Side-chain swaps in a minibinder against ribosomal protein uS9

The target was small ribosomal subunit protein uS9 from Synechococcus sp.

Target sequence: MTQASSQRAVYWGTGRRKTAVARVRLVPGTGKIIINDRPGDQYLQYQEALLASVKGPLEILGLENSYDILVRAHGGGVHGQADAIKLGVARALCEVDPANRGPLKVEGYLKRDPRAVERKKYGLRKARKAPQYSKR

Starting binder: SEEEEARLARLYARKREINERLFRMYAAARSKEDEDRVIEAMAPLQDVQDAIEDILDRMDARQ

Predicted structure:
């Protein structure tokens, strides 16, 4: 029974997608997903793609059945929340072991937005060799 | 860059402080209301984790 304290192991991750926010806890477990105190498949409206998205970071590391994903999410819609949860899970896995960051980054699970936000500087369509942003 | 590394170190230190507080609150939680307080205490972690990943992404993109 010396393993009872494994219930105290918890890894924290946060994720945000637009207005959706997810606060994720990874705890040792059997692969359960609980979102806002509801079964995750039910919460995600039984959309298999969203479930796969949330489980993806654990699956690529082979940890799907080693941790439970406990989530509080708010804001946005269910797709945004699933994306926020995915990021939060990936961040929590980096807390489990920093070595996880490499594979998670390669697979794109640590991207906040596929379109990197650059503050609307997209109007600079020509090469800027000369001024080169010499920030004195 | 040196500036980015220094900022990253400060962010990791802050993250550690937040994680330690969250762990203490989580270990002491006995009710659903206590769990809600732990989850609310995660709020500052969001900005810290976002900032860390932004710096790491910029460092990776230079490769």
């Amino acid at each position: 029974m010396t393993q009872a304290s494994s219930q105290r192991a918890v890894y924290w991750g946060t994720g945000r997608r637009k207005t959706a926010v997810a606060r994720v806890r990874l705890v040792p477990g059997t692969g359960k997903i609980i979102i806002n105190d509801r079964p995750g498949d039910q919460y995600l409206q039984y959309q298999e793609a969203l479930l796969a998205s949330v489980k993806g970071p654990l699956e690529i590391l082979g940890l799907e059945n080693s941790y439970d994903i406990l989530v509080r999410a708010h804001g946005g819609g269910v797709h945004g929340q699933a994306d926020a949860i995915k990021l939060g899970v990936a961040r929590a896995l980096c807390e489990v072991d920093p070595a996880n960051r490499g594979p998670l980054k390669v697979e794109g699970y640590l991207k906040r937005d596929p379109r990197a936000v650059e503050r609307k500087k997209y109007g600079l369509r020509k090469a800027r060799k000369a001024p080169q942003y010499s920030k004195r | 860059s040196e500036e980015e590394e220094a900022r990253l170190a400060r962010l990791y230190a802050r993250k550690r402080e937040i994680n330690e507080r969250l762990f203490r609150m989580y270990a002491a939680a006995r009710s659903k209301e206590d769990e809600d307080r732990v989850i609310e205490a995660m709020a500052p972690l969001q900005d810290v984790q976002d900032a860390i990943e932004d710096i790491l992404d910029r460092m990776d993109a230079r490769q």

All structures, and the effect of every swap, were inferred from computer predictions rather than measured.

1. The first step was F23D and Q49K together, written F23->D/Q49->K. Binder F23 lay against target R8, while Q49 hydrogen-bonded to target W12 and T14 and leaned on R91. The pair scored far below the start and was dropped. D23 gained a salt bridge to R8 and a hydrogen bond to W12. K49 paired with target E95 but let go of T14, which may have been the costly loss.

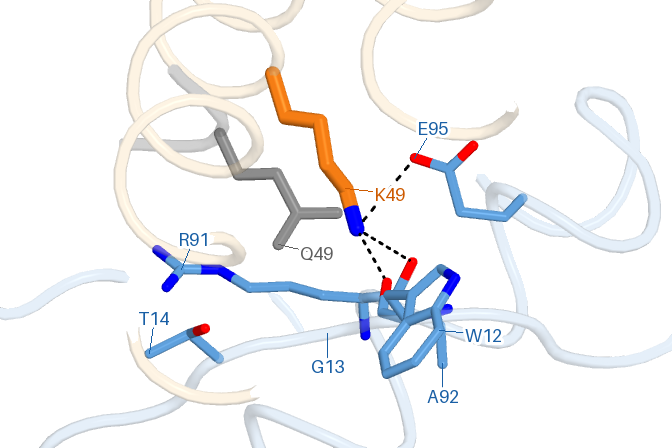
Binder Q49->K, with the old side chain gray, the new one orange, and target residues including W12, T14, R91 and E95 blue. These views use one predicted model apiece and draw its polar contacts as dashes; the description keeps to bonds found in a majority of the models.

2. Q46->N/Q49->A shortened two glutamines on the binder's second helix, Q46 having rested on target T14 and R16, and Q49 having bonded to W12 and T14. Predicted binding was weaker, so the start remained the running best. N46 hydrogen-bonded to target T14 and R91, but A49 merely touched R91. Alanine's lack of a polar side chain was a plausible cause.

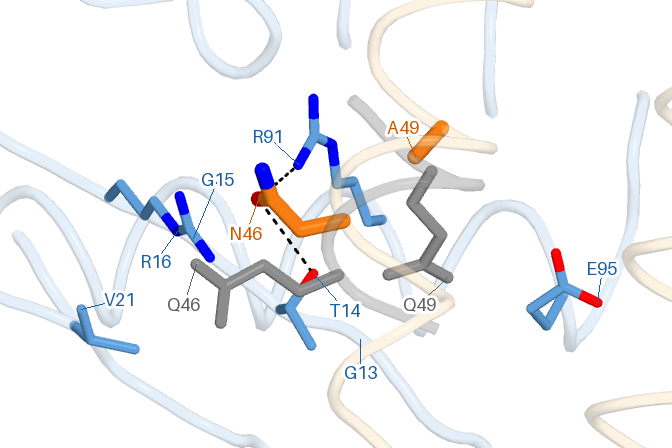
Binder Q46->N/Q49->A near target T14, R16 and R91.

3. In A43->D/Q49->Y, the T14-bonding glutamine was replaced along with an alanine that only grazed target R23. This was predicted to be damaging and was discarded. D43 formed a salt bridge with R23, and Y49 hydrogen-bonded to target E95 and the W12 backbone. Position 49 had again lost T14, and the new contacts apparently did not compensate.

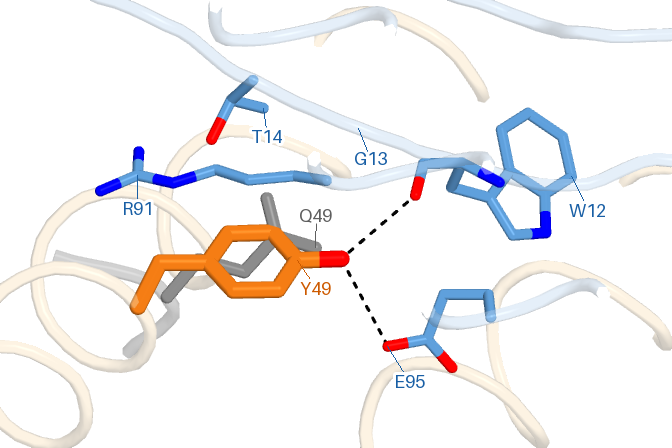
Binder Q49->Y with target W12, T14, R91 and E95.

4. F23->D/K32->E changed the phenylalanine on target R8 and a lysine that paired with target D37 but sat near the positive R72. It scored slightly above the start and became the running best. D23 again engaged target R8 and W12, while E32 made no lasting contact. Either the new charge pair or relief of repulsion could have helped. The result also cast suspicion on K49 in step 1.

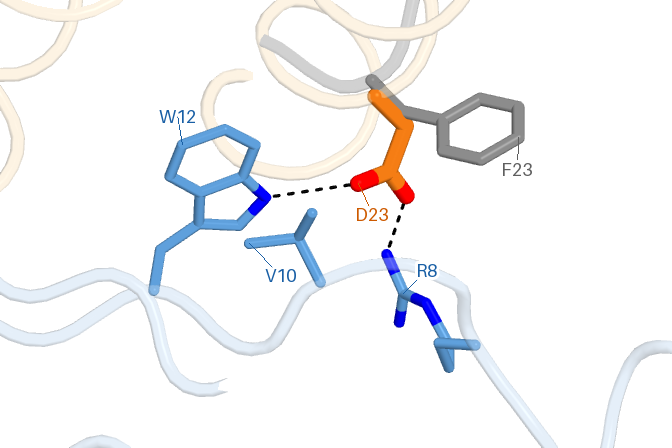
Binder F23->D beside target R8, V10 and W12.

5. Next came D23->V/A43->Y, replacing the aspartate bound to target R8 and W12 and the alanine at the edge of target R23. Predicted binding was much weaker, and neither swap was kept. V23 only brushed target V10 and W12, and Y43 hardly reached R23 despite its size. Losing the aspartate's polar contacts probably hurt, though the tyrosine may have contributed.

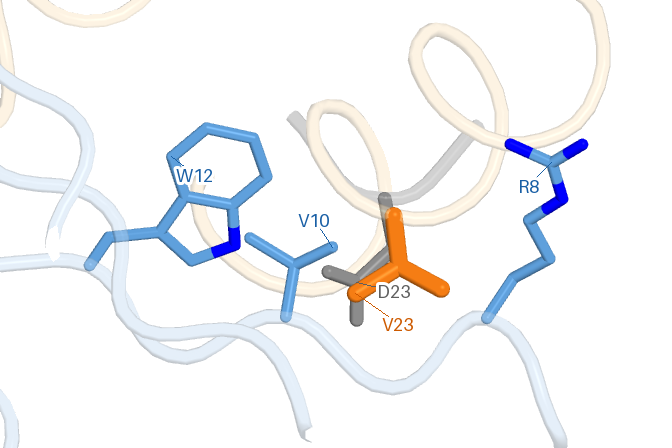
Binder D23->V beside target R8, V10 and W12.

6. D50->T/D60->E altered two binder aspartates. D50 formed salt bridges with target R16 and R91 and touched R112, and D60 paired with target R101. The step was predicted to be advantageous and was carried forward. T50 hydrogen-bonded to R91, E60 reached both R101 and target K105, and binder E53 moved from R101 to R91 and R112. The longer glutamate and rearranged charge pairs may have suited this basic patch better.

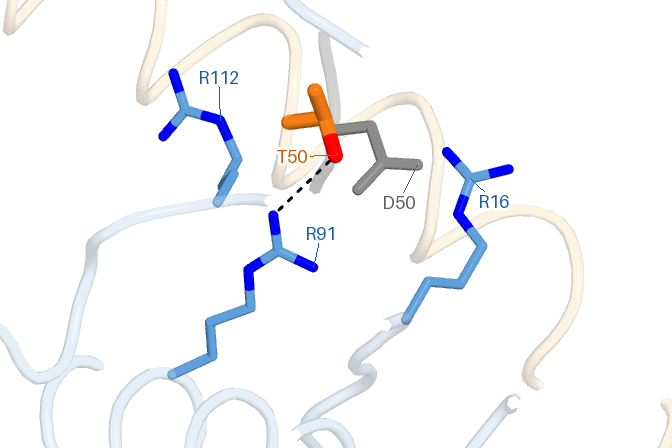
Binder D50->T among target R16, R91 and R112.

7. R7->E/E35->L/Q46->N changed an arginine with no stable target contact, a glutamate paired with target R25, and the glutamine on target T14 and R16. The design scored slightly above the running best and replaced it. E7 stayed off the interface, L35 lay against R25, and binder Y26 gained a hydrogen bond to that arginine. N46 bonded to target T14 and R91 as in step 2, suggesting that A49 had been the problem there. No single swap could be credited.

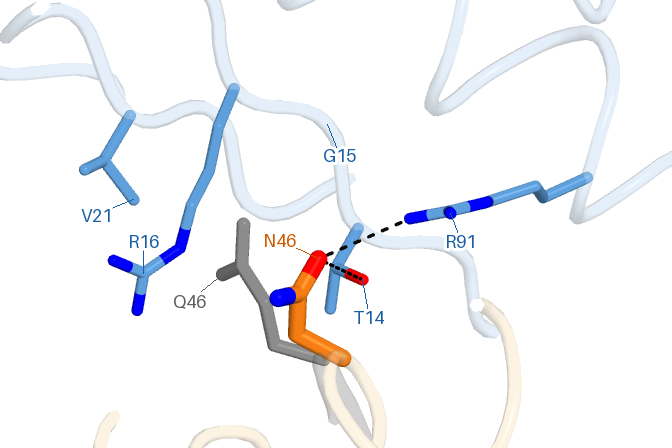
Binder Q46->N with target T14, R16 and R91.

8. N19->K/Q49->L replaced two hydrogen-bonding residues, directed at target E95 and T14 respectively. It was predicted to be tolerated, scoring about level with the running best, which stayed in place. K19 scarcely met target W12 and E95, while L49 kept contact with R91. Leucine's packing may have offset the lost bonds, so losing T14 could not be the whole explanation for the earlier results at position 49.

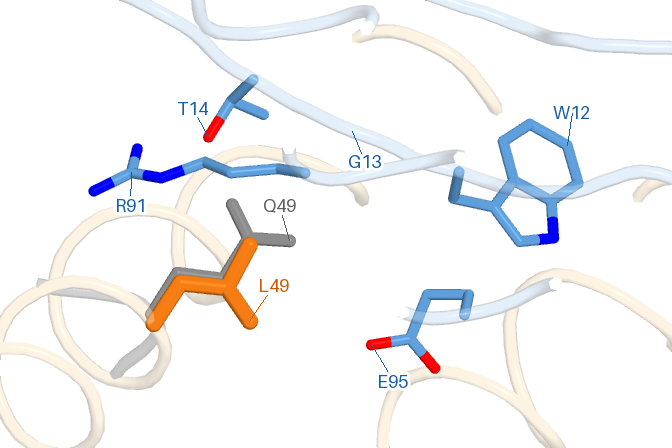
Binder Q49->L with target W12, T14, R91 and E95.

9. D23->F/N46->Q restored two starting residues, where D23 held target R8 and W12 and N46 bonded to target T14 and R91. It scored below the running best and was set aside. F23 settled against target A4 and Q7, and Q46 kept a hydrogen bond to T14 but not R91. Binder M42 and L45 also lost packing. At least one of the shorter polar residues therefore seemed useful.

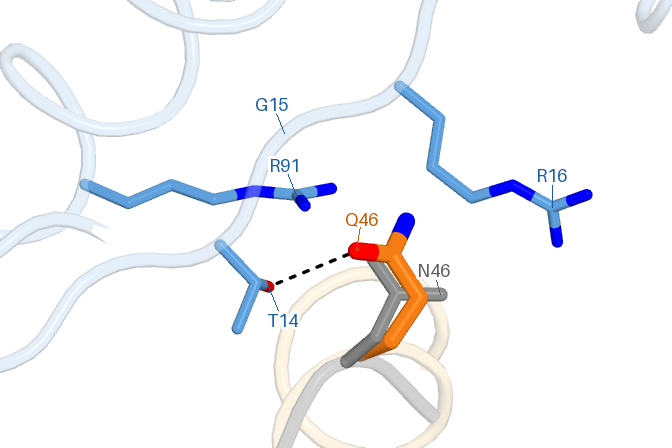
Binder N46->Q with target T14, R16 and R91.

10. M42->Q/N46->E exchanged a methionine lying across target W12, T14 and R23, plus the asparagine linking T14 and R91. The pair was predicted to be highly damaging and was dropped. Q42 touched only R23, and E46 formed a salt bridge with R91 but left T14. The binder shifted, and its K15, N19 and L22 lost contacts with target E95 or W12. A more polar residue at 42 may have loosened the hydrophobic center, although E46 could share the blame.

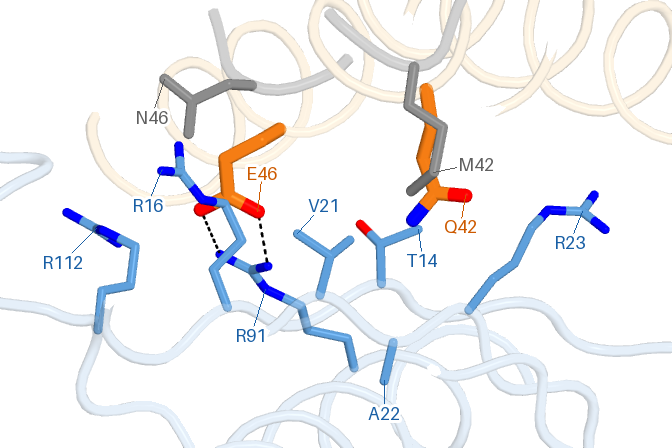
Binder M42->Q/N46->E near target T14, R16, R23 and R91, with the old binder laid onto the new pose.

11. On the binder's first helix, K15->H/L22->E replaced a lysine paired with target E95 and a leucine resting on target W12. Predicted binding was far weaker, leaving the running best unchanged. The binder could not be placed reliably, so no contacts explained the result. Chemically, losing a salt bridge and putting a charge against tryptophan's ring could both have been costly.

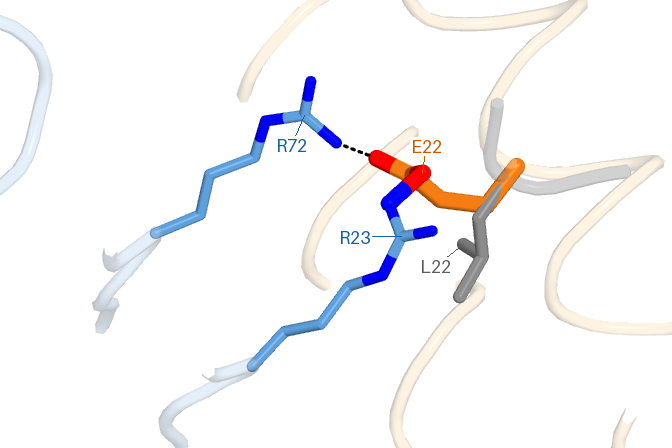
Binder L22->E with target R23 and R72, the old binder overlaid on the new pose.

12. D23->W/D36->E/A43->Y involved the aspartate on target R8 and W12, another paired with target R72, and the alanine near target R23. The variant scored below the running best and was not kept. E36 preserved its salt bridge, but both aromatic residues made only glancing contact, and binder Y26 and L35 lost interactions with target R25. The added bulk seemed a poor exchange for the bonds of D23.

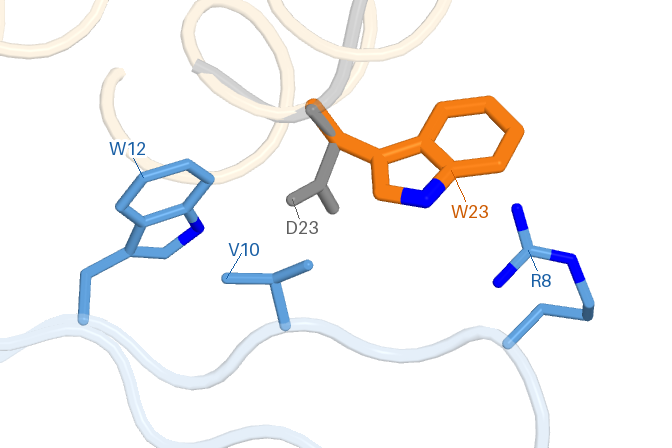
Binder D23->W beside target R8, V10 and W12.

13. D23->W/A43->E again replaced the partner of target R8 and W12 and the alanine skimming target R23. Predicted binding was weaker, and the running best stood. This time W23 packed against R8 and W12 and bonded to the target V10 backbone, while E43 formed salt bridges with target R16, R23, R119 and K121. These gains did not explain the outcome, though losses elsewhere at target R25 and R23 may have outweighed them.

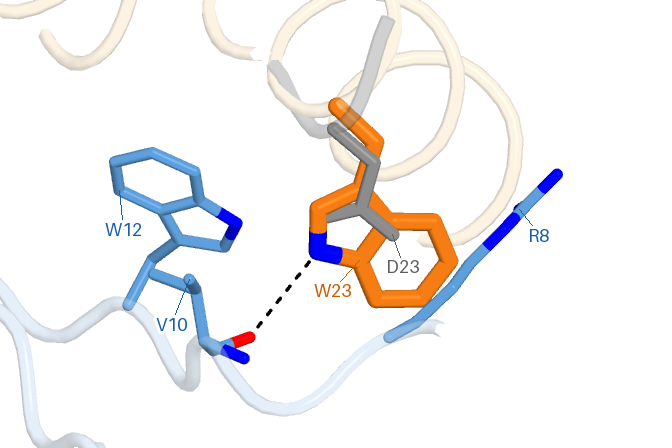
Binder D23->W with target R8, V10 and W12 around it.

14. I39->V/Q49->R changed an isoleucine against target R23 and R72 and the glutamine on target T14 and R91. It scored far below the running best and was discarded. V39 kept the isoleucine's contacts, whereas R49 left T14 for target E95, as lysine had in step 1. A positive charge beside target R91 was the likelier culprit, although it was never tested alone.

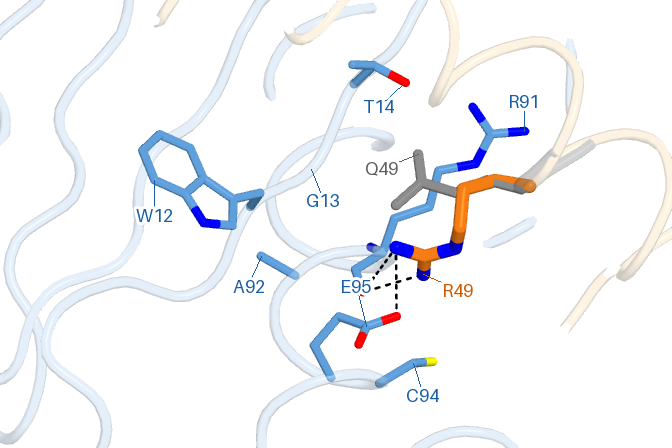
Binder Q49->R with target T14, R91 and E95.

The overall best was the design from step 7, carrying R7->E/F23->D/K32->E/E35->L/Q46->N/D50->T/D60->E. Its predicted binding was far stronger than that of the start, and its interface was modelled with confidence.

Final binder: SEEEEAELARLYARKREINERLDRMYAAARSEEDLDRVIEAMAPLNDVQTAIEDILDRMEARQ

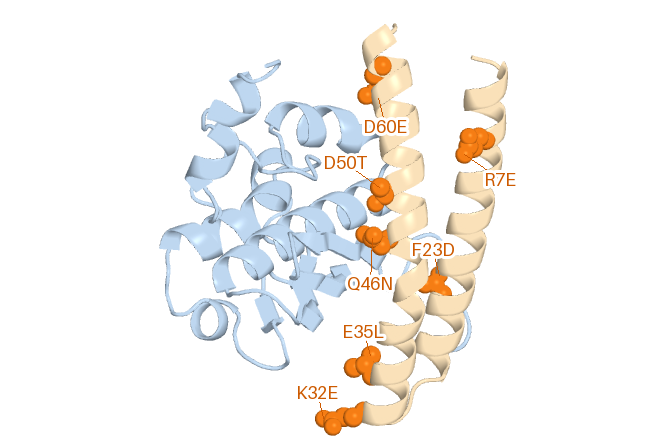
The final complex, with the target pale blue, the binder pale orange, and side chains that differ from the start as orange spheres.

For this target, the predictions favored a hydrophobic center surrounded by acidic and neutral polar groups. Binder L22, Y26, V38, M42 and L45 covered target W12, while binder L35 and I39 lay against nearby arginines. Binder D23, D36 and E40 paired with target R8, R72 and R23 respectively, and binder E53, D54, D57 and E60 met the target's R91, R101, K105 and R112. Around target T14 and R91, the favored binder residues were the uncharged N46, Q49 and T50, with leucine apparently tolerated at 49. Binder K15 and N19 engaged target E95.

Since swaps always came in groups, individual preferences remained inferences. The predictions argued most strongly against lysine or arginine at binder position 49 and against polar replacements for L22 or M42. They also disfavored designs with alanine or tyrosine at 49, or with a hydrophobic residue in place of D23, and no design that enlarged A43 came out ahead. Extra salt bridges alone did not ensure stronger predicted binding when existing packing or hydrogen bonds were lost.